# Fitting a minibinder to a MarR-family regulator

How does a small protein hold a surface where charged and oily side chains sit side by side? The target, a DNA-binding transcriptional regulator of the MarR family, poses this problem: its site mixes arginines and a lysine with leucines, valines and alanines. Every structure and binding effect described here is computed, not measured.

Target sequence: MTTPDSDGLLAEQLLRLTRRVHRIQKRHLEQRGLGVTPAQARLLRTLAHCDAPPRMADLAERLEVVPRAVTTLVDALEASGKVRRVPDPTNRRVIRIELTEDGGEALRELRGARVSAAKEILDPLTDLERQVLSGLLDALVDGTPERERTQGQEQGRGHEQGQGQGRAC

Starting binder: MYFYVYLYRNMKDPDDKRRLAKAFIEEYYDDEDDPDAKEFRRLLDEAANDEDKLDAVIQILFLEFRPF

Predicted structure:
């Protein structure tokens, strides 16, 4: 690319896409009447990927937020009946977070909202265009940034550290 | 959004963090009168010099814009 504006155009397009995705996902979430924010939905989804009820600290680590952020989100979800705090059976000073039955119902609705939002977001594209987009998104999400490859030669893959080595939660 | 998260993680001054978060809100919410945008601005100011509370508000703000 020899034009100086191609990266600027793409950056603006990414911003506009982010706004569109957020708007569409929020609308689909609201249409289901769950009373959860997108951040709360993120926490519920994180819980769903845990084999056992995680500790508050485990959630903070997985969400990459400070403990107070987790407390804020959990307080809201507990108040709406979607999670509850339970003591760790082996250390009563440790609190674990457990989905309620209503929390499980909310997760099913969230999956539906995610699917219906994705259909709307992708509606302008043909099946072939979706295939191309899928490959490009894989490259953007899992690829090593060009700057990091040329700058930090020992840095093989940016995600190799620890995130794939999840706890059970 | 990635750029904002990167800058935020390299900031130490609470006033700089607050200004960054307000810039994020202005850029990512369509409408300055959006009730959620107004609430986040209020929470950012309410956090004042409580760094832990400020970080929590900002990090929840970033989570709002991650696809679920």
């Amino acid at each position: 690319m020899t034009t100086p504006d191609s990266d600027g155009l793409l950056a603006e397009q990414l911003l506009r896409l982010t706004r569109r995705v957020h708007r569409i996902q929020k609308r689909h979430l609201e249409q289901r009447g769950l009373g959860v924010t997108p951040a709360q939905a993120r926490l519920l989804r994180t819980l769903a990927h845990c084999d056992a009820p995680p500790r508050m600290a485990d959630l903070a680590e997985r969400l990459e937020v400070v403990p107070r952020a987790v407390t804020t989100l959990v307080d809201a979800l507990e108040a709406s009946g979607k999670v509850r705090r339970v003591p760790d059976p082996t250390n009563r000073r440790v609190i674990r977070i457990e989905l309620t039955e209503d929390g499980g119902e909310a997760l099913r609705e969230l999956r539906g909202a995610r699917v219906s939002a994705a259909k709307e977001i992708l509606d302008p594209l043909t099946d072939l265009e979706r295939q191309v987009l899928s490959g490009l998104l894989d490259a953007l999400v899992d690829g090593t940034p060009e700057r990091e490859r040329t700058q930090g030669q020992e840095q093989g893959r940016g995600h190799e550290q620890g995130q794939g080595q999840g706890r059970a939660c | 959004m990635y750029f904002y998260v990167y800058l935020y993680r390299n900031m130490k001054d609470p006033d700089d963090k607050r200004r960054l978060a307000k810039a994020f809100i202005e850029e990512y919410y369509d409408d300055e009168d959006d009730p959620d945008a107004k609430e986040f601005r209020r929470l950012l100011d309410e956090a004042a010099n409580d760094e832990d509370k400020l970080d929590a508000v900002i990090q929840i703000l970033f989570l709002e814009f991650r696809p679920f």

The binder touches the site mainly through its fourth helix and the tail that follows. Swaps are always in the binder, and target residues are marked as such. Each mutant is built from and compared with the reference, the best design so far.

## The fourth helix and tail

Is it true that swapping aspartate 30 to tyrosine and glutamate 64 to tyrosine would leave binding unaffected? No, predicted binding drops sharply. Asp30 forms a salt bridge with target Arg23, while Glu64 hydrogen-bonds to target Thr37 and the backbone of target Ala39. The tyrosines keep none of these bonds, which probably explains the loss.

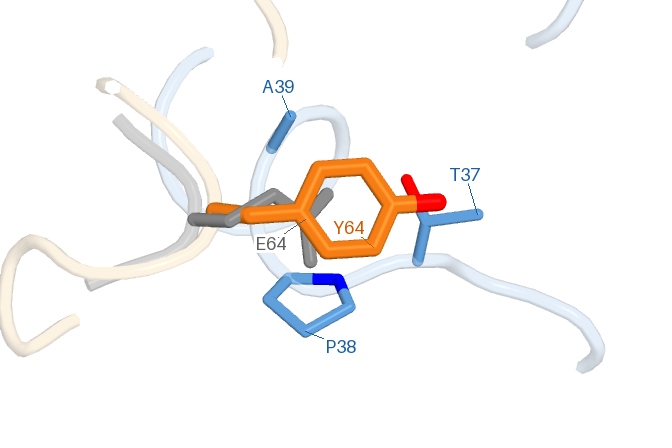
Glutamate 64 to tyrosine beside target Thr37, Pro38 and Ala39, with the old side chain gray, the new one orange and target residues blue. Only one of the repeated predictions is pictured each time, with dashes for its possible hydrogen bonds; the discussion ignores those that don't recur across predictions.

What follows from glutamine 59 to arginine with proline 67 to tyrosine? Engagement is predicted to weaken. Tyr67 gains contact with target Val21 and Arg114, but Arg59 gives up glutamine's hydrogen bond to the target's Val66 backbone. An exposed backbone NH needs an acceptor, a role arginine's side chain cannot fill.

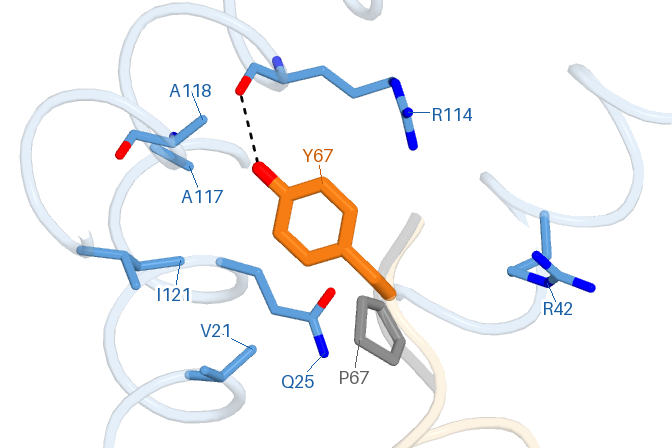
Proline 67 to tyrosine near target Val21, Arg42 and Arg114.

Would glutamine 59 to glutamate with arginine 66 to methionine be worth keeping? Yes, predicted binding improves, and this mutant becomes the reference. Glu59 preserves the hydrogen bond to target Val66. Arg66 holds a positive charge near target Arg42, whereas neutral Met66 rests against it. Relief of repulsion is a plausible cause, though neither swap is tested alone.

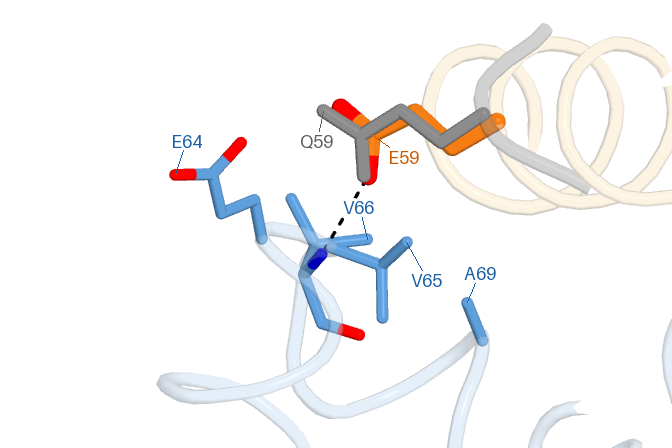
Glutamine 59 to glutamate beside target Val65 and Val66.

Is binding indifferent to tyrosine 28 to phenylalanine, leucine 63 to phenylalanine, glutamate 64 to glutamine and phenylalanine 68 to tyrosine? No, it falls steeply in the prediction. The new rings all add contacts, with Phe63 reaching target Arg42 and Leu73. Gln64, however, loses its charge and the hydrogen bond to target Thr37, which may outweigh the extra packing.

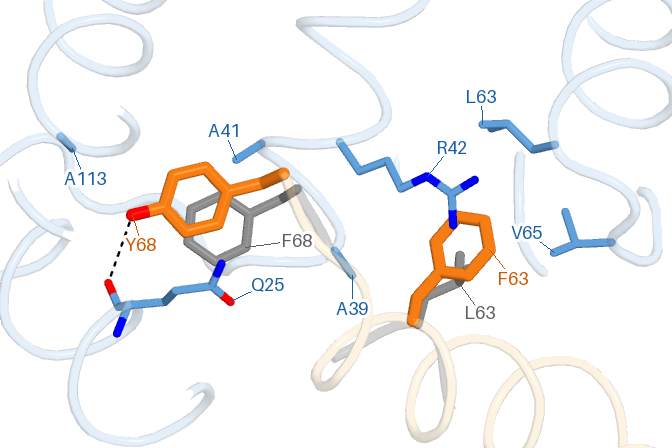
Phenylalanine 68 to tyrosine and leucine 63 to phenylalanine among target Gln25, Ala39, Arg42 and Val65.

How does engagement respond to glutamate 59 to isoleucine with phenylalanine 65 to isoleucine? It is predicted to be much weaker. Ile65 still meets target His22, and Ile59 lies against target Val65 and Ala69. A hydrocarbon side chain cannot hydrogen-bond to the target's Val66 backbone, however, so oily contact seems a poor substitute here.

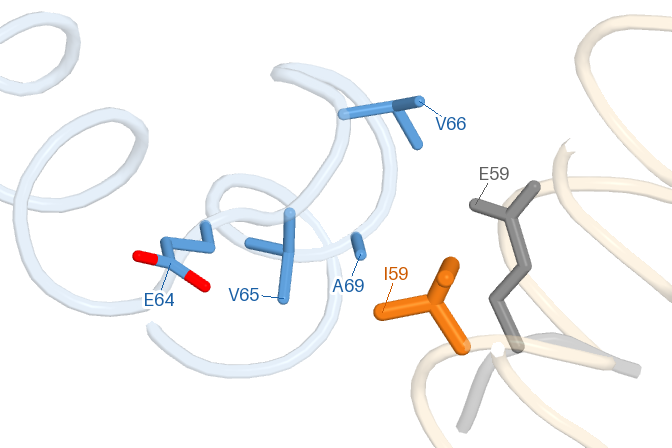
Glutamate 59 to isoleucine near target Val65, Val66 and Ala69.

If tyrosine 28 to isoleucine and glutamate 64 to threonine were adopted, would they be worth keeping? No, computed binding declines. Ile28 picks up contact with target Thr18, but Thr64 loses the hydrogen bonds to target Thr37 and Ala39. Although polar, threonine is probably too short to stand in for glutamate.

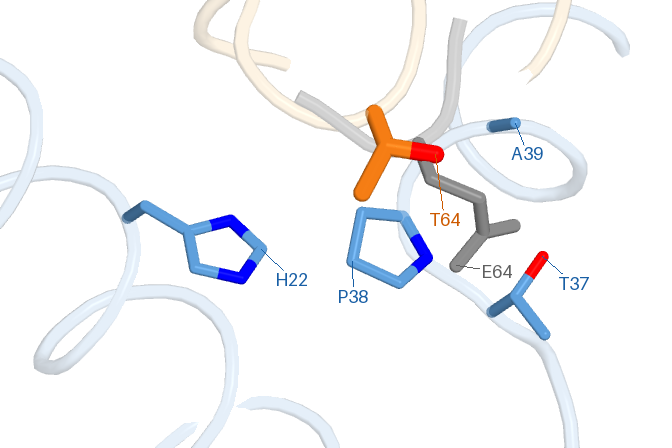
Glutamate 64 to threonine beside target Thr37, Pro38 and Ala39.

Would tyrosine 28 to leucine, aspartate 30 to tyrosine, leucine 63 to alanine and glutamate 64 to lysine leave binding intact? No, the predicted drop is large, and the complex is too uncertain for new contacts to be read. The swaps remove the acid facing target Arg23, shrink the side chain against target Ala39 and Val65, and reverse the charge beside target Thr37. Any of these could contribute.

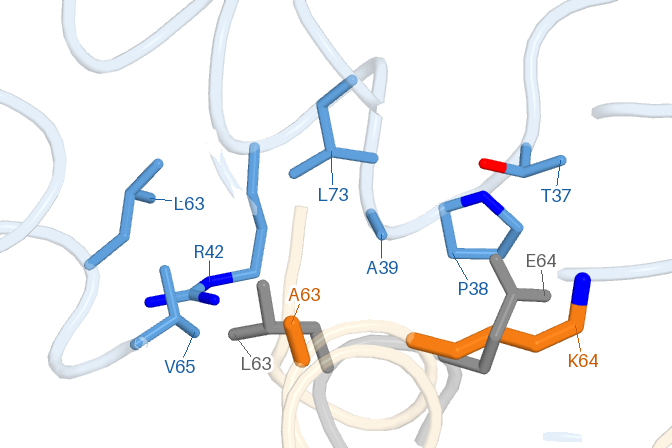
Glutamate 64 to lysine and leucine 63 to alanine, with target Thr37, Ala39 and Val65.

What is the consequence of alanine 56 to isoleucine with glutamate 64 to aspartate? Much weaker engagement is expected. Ile56 touches target Arg68 and Ala69, as alanine does. Asp64 retains the charge and the bond to target Ala39 but misses target Thr37. Reach may therefore matter as well as charge, although the bulkier Ile56 could share the blame.

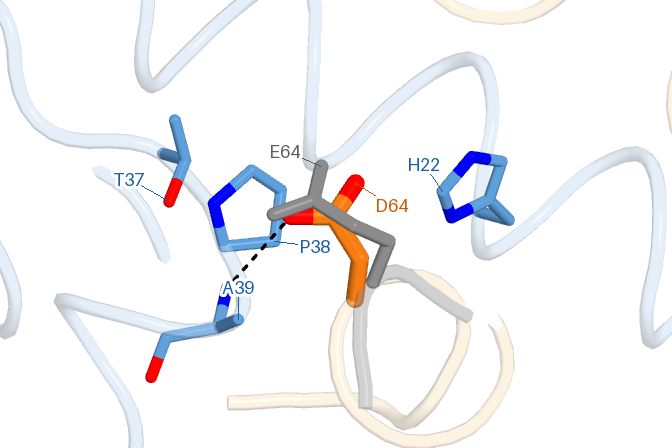
Glutamate 64 to aspartate beside target Thr37, Pro38 and Ala39.

Do aspartate 30 to threonine, lysine 53 to arginine, leucine 63 to glutamine and phenylalanine 65 to arginine deserve a place? No, modelled binding declines severely. Thr30 forfeits the salt bridge to target Arg23, Arg53 remains positive beside target Arg68, and Arg65 brings another positive charge to target His22. Gln63 gains a hydrogen bond to target Arg42, but a polar group may sit poorly against target Ala39 and Val65.

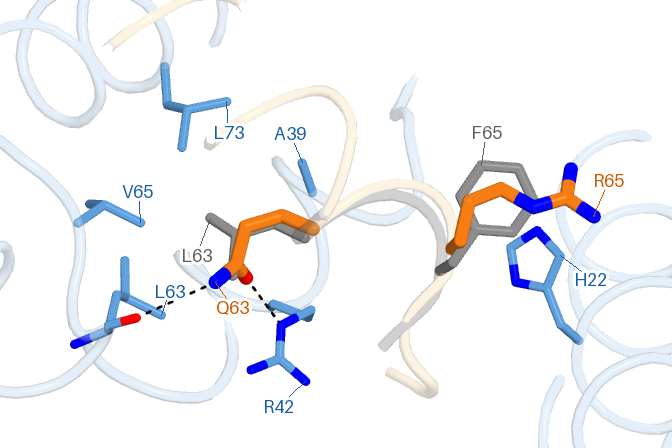
Leucine 63 to glutamine and phenylalanine 65 to arginine near target His22, Ala39, Arg42 and Val65.

Is it true that glutamate 64 to phenylalanine and methionine 66 to tyrosine make no difference? No, predicted binding falls a long way. Tyr66 still leans on target Arg42, though neighbouring Pro67 loses its backbone hydrogen bond to that residue. Phe64 covers target Thr37 and Pro38 without hydrogen bonding, again suggesting that this spot needs an acceptor.

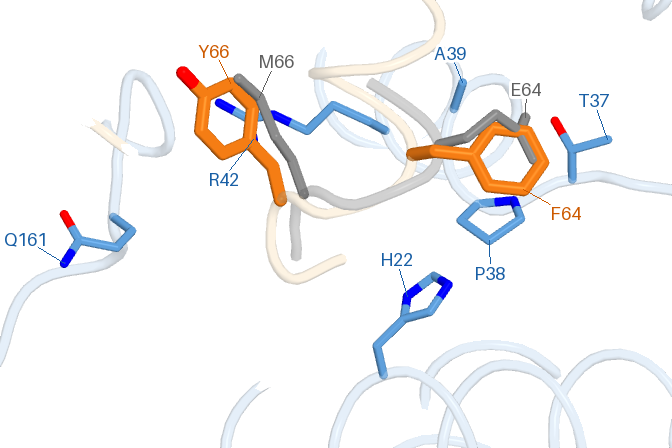
Glutamate 64 to phenylalanine and methionine 66 to tyrosine near target Thr37, Pro38 and Arg42.

## The ends of the interface

What comes of aspartate 33 to asparagine, aspartate 52 to glutamate, lysine 53 to glutamate and phenylalanine 68 to tryptophan? Stronger engagement is predicted, and all are carried into a new reference. Glu53 turns repulsion with target Arg68 into a salt bridge, while Glu52 touches that arginine without Asp52's bridge. Trp68 keeps phenylalanine's contacts, including target Leu29, Pro38 and Leu110, and extends to target Ala113 and Arg114. Asn33 stays clear of the target. No swap can claim the gain alone.

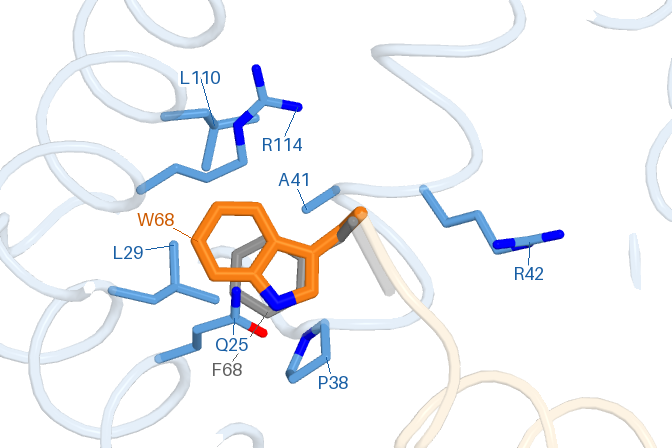
Phenylalanine 68 to tryptophan among target Gln25, Leu29, Pro38, Leu110 and Arg114.

Is there anything to gain from asparagine 33 to aspartate with methionine 66 to glutamine? Not especially; predicted binding barely changes. Residue 33 remains out of contact, and Gln66 lies against target Arg42 as methionine does. A flexible, uncharged side chain seems sufficient there. The reference stands.

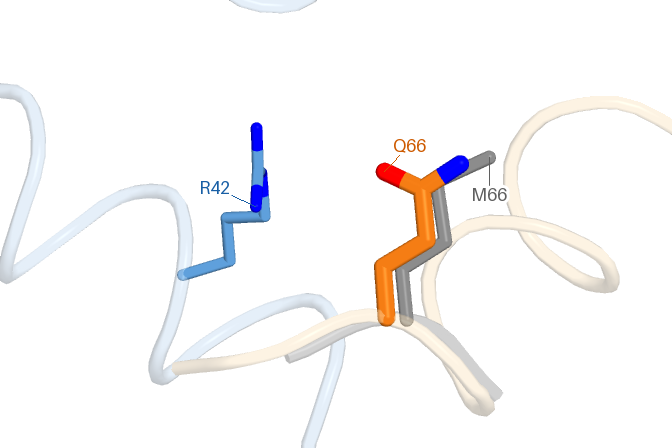
Methionine 66 to glutamine beside target Arg42.

Would binding be unaffected by tyrosine 28 to glutamine, tyrosine 29 to histidine, glutamate 52 to tyrosine and proline 67 to asparagine? No, it is predicted to drop. Both original tyrosines only graze the target, Tyr52 adds a hydrogen bond to the target's Arg68 backbone, and Asn67 keeps the backbone bond to target Arg42. These contacts do not explain the decline.

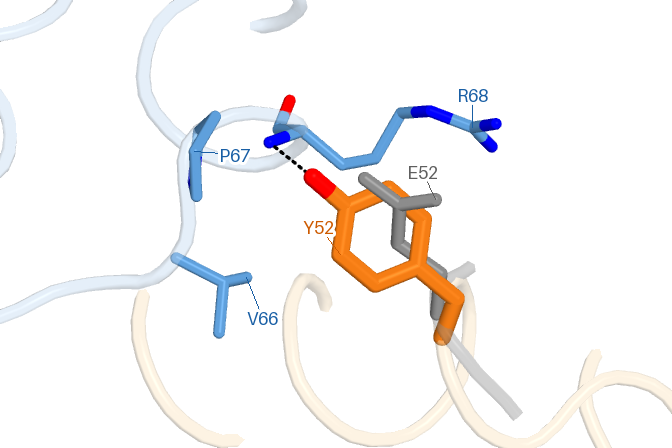
Glutamate 52 to tyrosine near target Val66, Pro67 and Arg68.

What happens with aspartate 36 to proline, glutamate 52 to aspartate, alanine 56 to tryptophan and phenylalanine 65 to leucine? Computed engagement is far weaker. Pro36 loses the salt bridge to target Lys26, Asp52 lets go of target Arg68, and Leu65 stays on target His22. Trp56 hydrogen-bonds to target Thr72, but its bulk may displace the helix, since Asp55 parts from target Val66 and Ile60 from target Leu73.

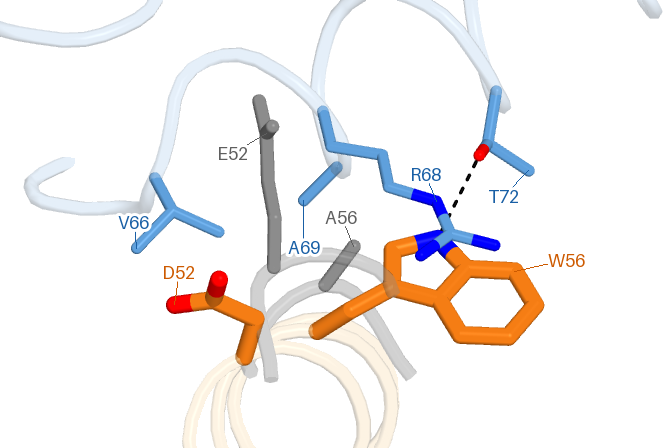
Alanine 56 to tryptophan and glutamate 52 to aspartate near target Arg68, Ala69 and Thr72.

## The contact face and its surroundings

Would glutamate 53 to leucine, isoleucine 60 to glutamate, glutamate 64 to methionine and proline 67 to tryptophan be worth adopting? No, predicted binding declines steeply. Glu60 puts a charge against oily target Leu73 and loses target Ala69 and Thr72. Met64 keeps glutamate's packing without its hydrogen bonds. These mismatches probably outweigh Trp67's new contact with target Val21. Leu53 also gives up the salt bridge to target Arg68.

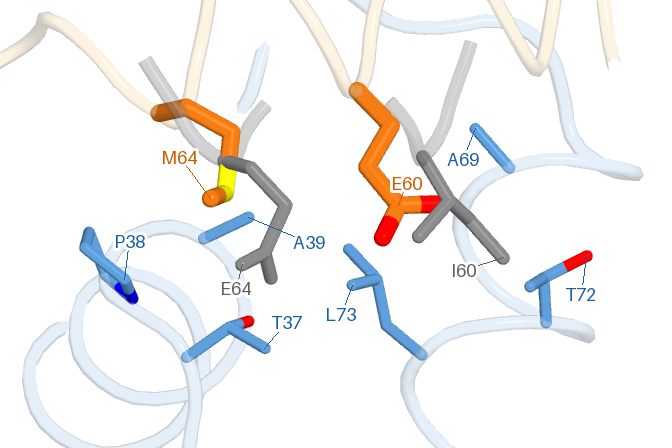
Glutamate 64 to methionine and isoleucine 60 to glutamate near target Thr37, Ala39, Thr72 and Leu73.

Is it true that leucine 7 to alanine and glutamate 53 to glycine would leave binding unaffected? Yes, the prediction is essentially unchanged, and the reference stays. Residue 7 lies outside the interface, and Gly53 only brushes target Arg68. The lost salt bridge thus appears dispensable, so any earlier benefit at position 53 may have come from removing lysine.

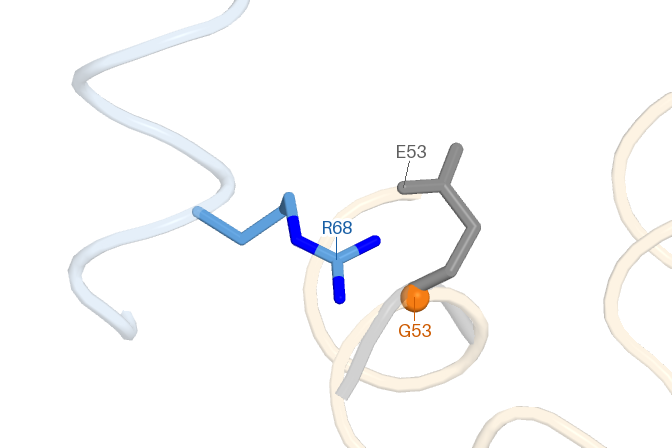
Glutamate 53 to glycine beside target Arg68.

What is the effect of aspartate 16 to glutamate, lysine 22 to leucine, lysine 38 to valine and glutamate 39 to asparagine? Engagement is predicted to stay about the same, so the swaps are not kept. None of these positions has lasting contact with the target before or after, which probably explains their tolerance.

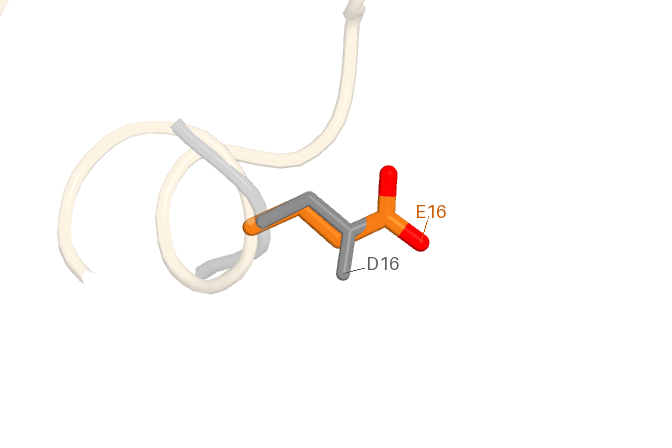
Aspartate 16 to glutamate, with no target residue near enough to draw.

Should glutamate 52 to proline, glutamate 59 to aspartate, phenylalanine 65 to methionine and methionine 66 to isoleucine be kept? No, modelled binding declines. Met65 and Ile66 retain their partners, target His22 and Arg42, but Pro52 scarcely reaches target Arg68. Asp59 preserves the backbone hydrogen bond to target Val66 without nestling against that residue. Looser packing along the helix may be responsible.

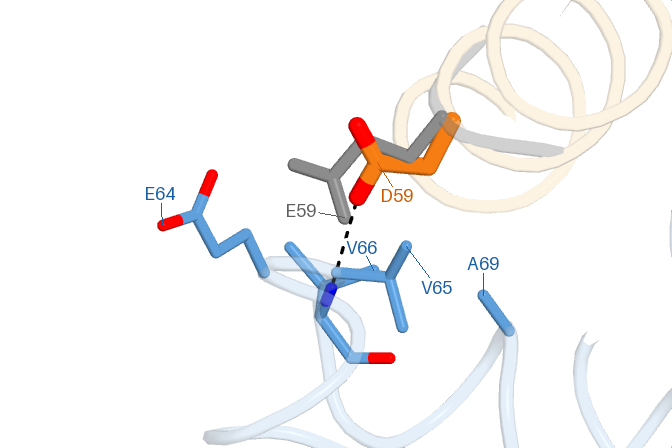
Glutamate 59 to aspartate beside target Val65 and Val66.

## What the target wants

The best design overall carries Asn33, Glu52, Glu53, Glu59, Met66 and Trp68. It is predicted to bind better than the starting binder, and its interface is modelled with confidence.

Final binder: MYFYVYLYRNMKDPDDKRRLAKAFIEEYYDDENDPDAKEFRRLLDEAANDEEELDAVIEILFLEFMPW

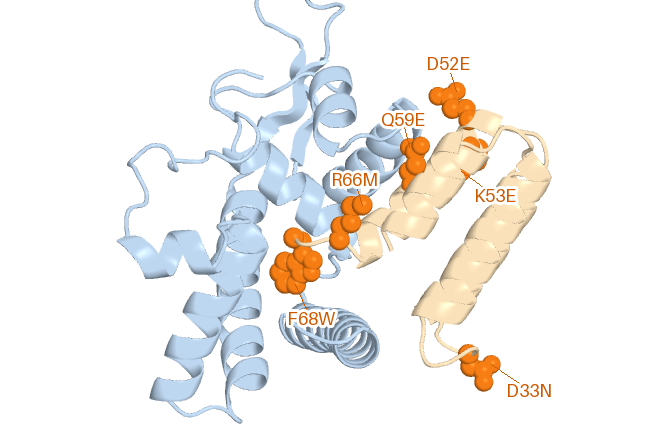
The final complex, with the target pale blue, the binder pale orange and side chains that differ from the start as orange spheres.

The predictions favor a fourth helix that sets hydrogen-bond acceptors among close-fitting oily side chains. Glu64 has the strongest support, bonding to target Thr37 and Ala39: every mutant that replaces it fares worse, though always with other swaps present. Position 59 suits glutamate or glutamine, which both bond to target Val66 and lie against it. Around these, the predictions favor a small Ala56, hydrophobic Ile60 and Leu63, and Phe65 against target His22.

In the tail, they favor an uncharged residue at 66 beside target Arg42, Pro67, and a large aromatic at 68 near target Leu29 and Leu110. Asp30 and Asp36 supply acids for target Arg23 and Lys26, while positions away from the interface appear forgiving.

They argue against positive charge at 53 or 66, bulk at 56, polar groups at 60 or 63, and trading the hydrogen bonds of 59 or 64 for extra hydrophobic contact.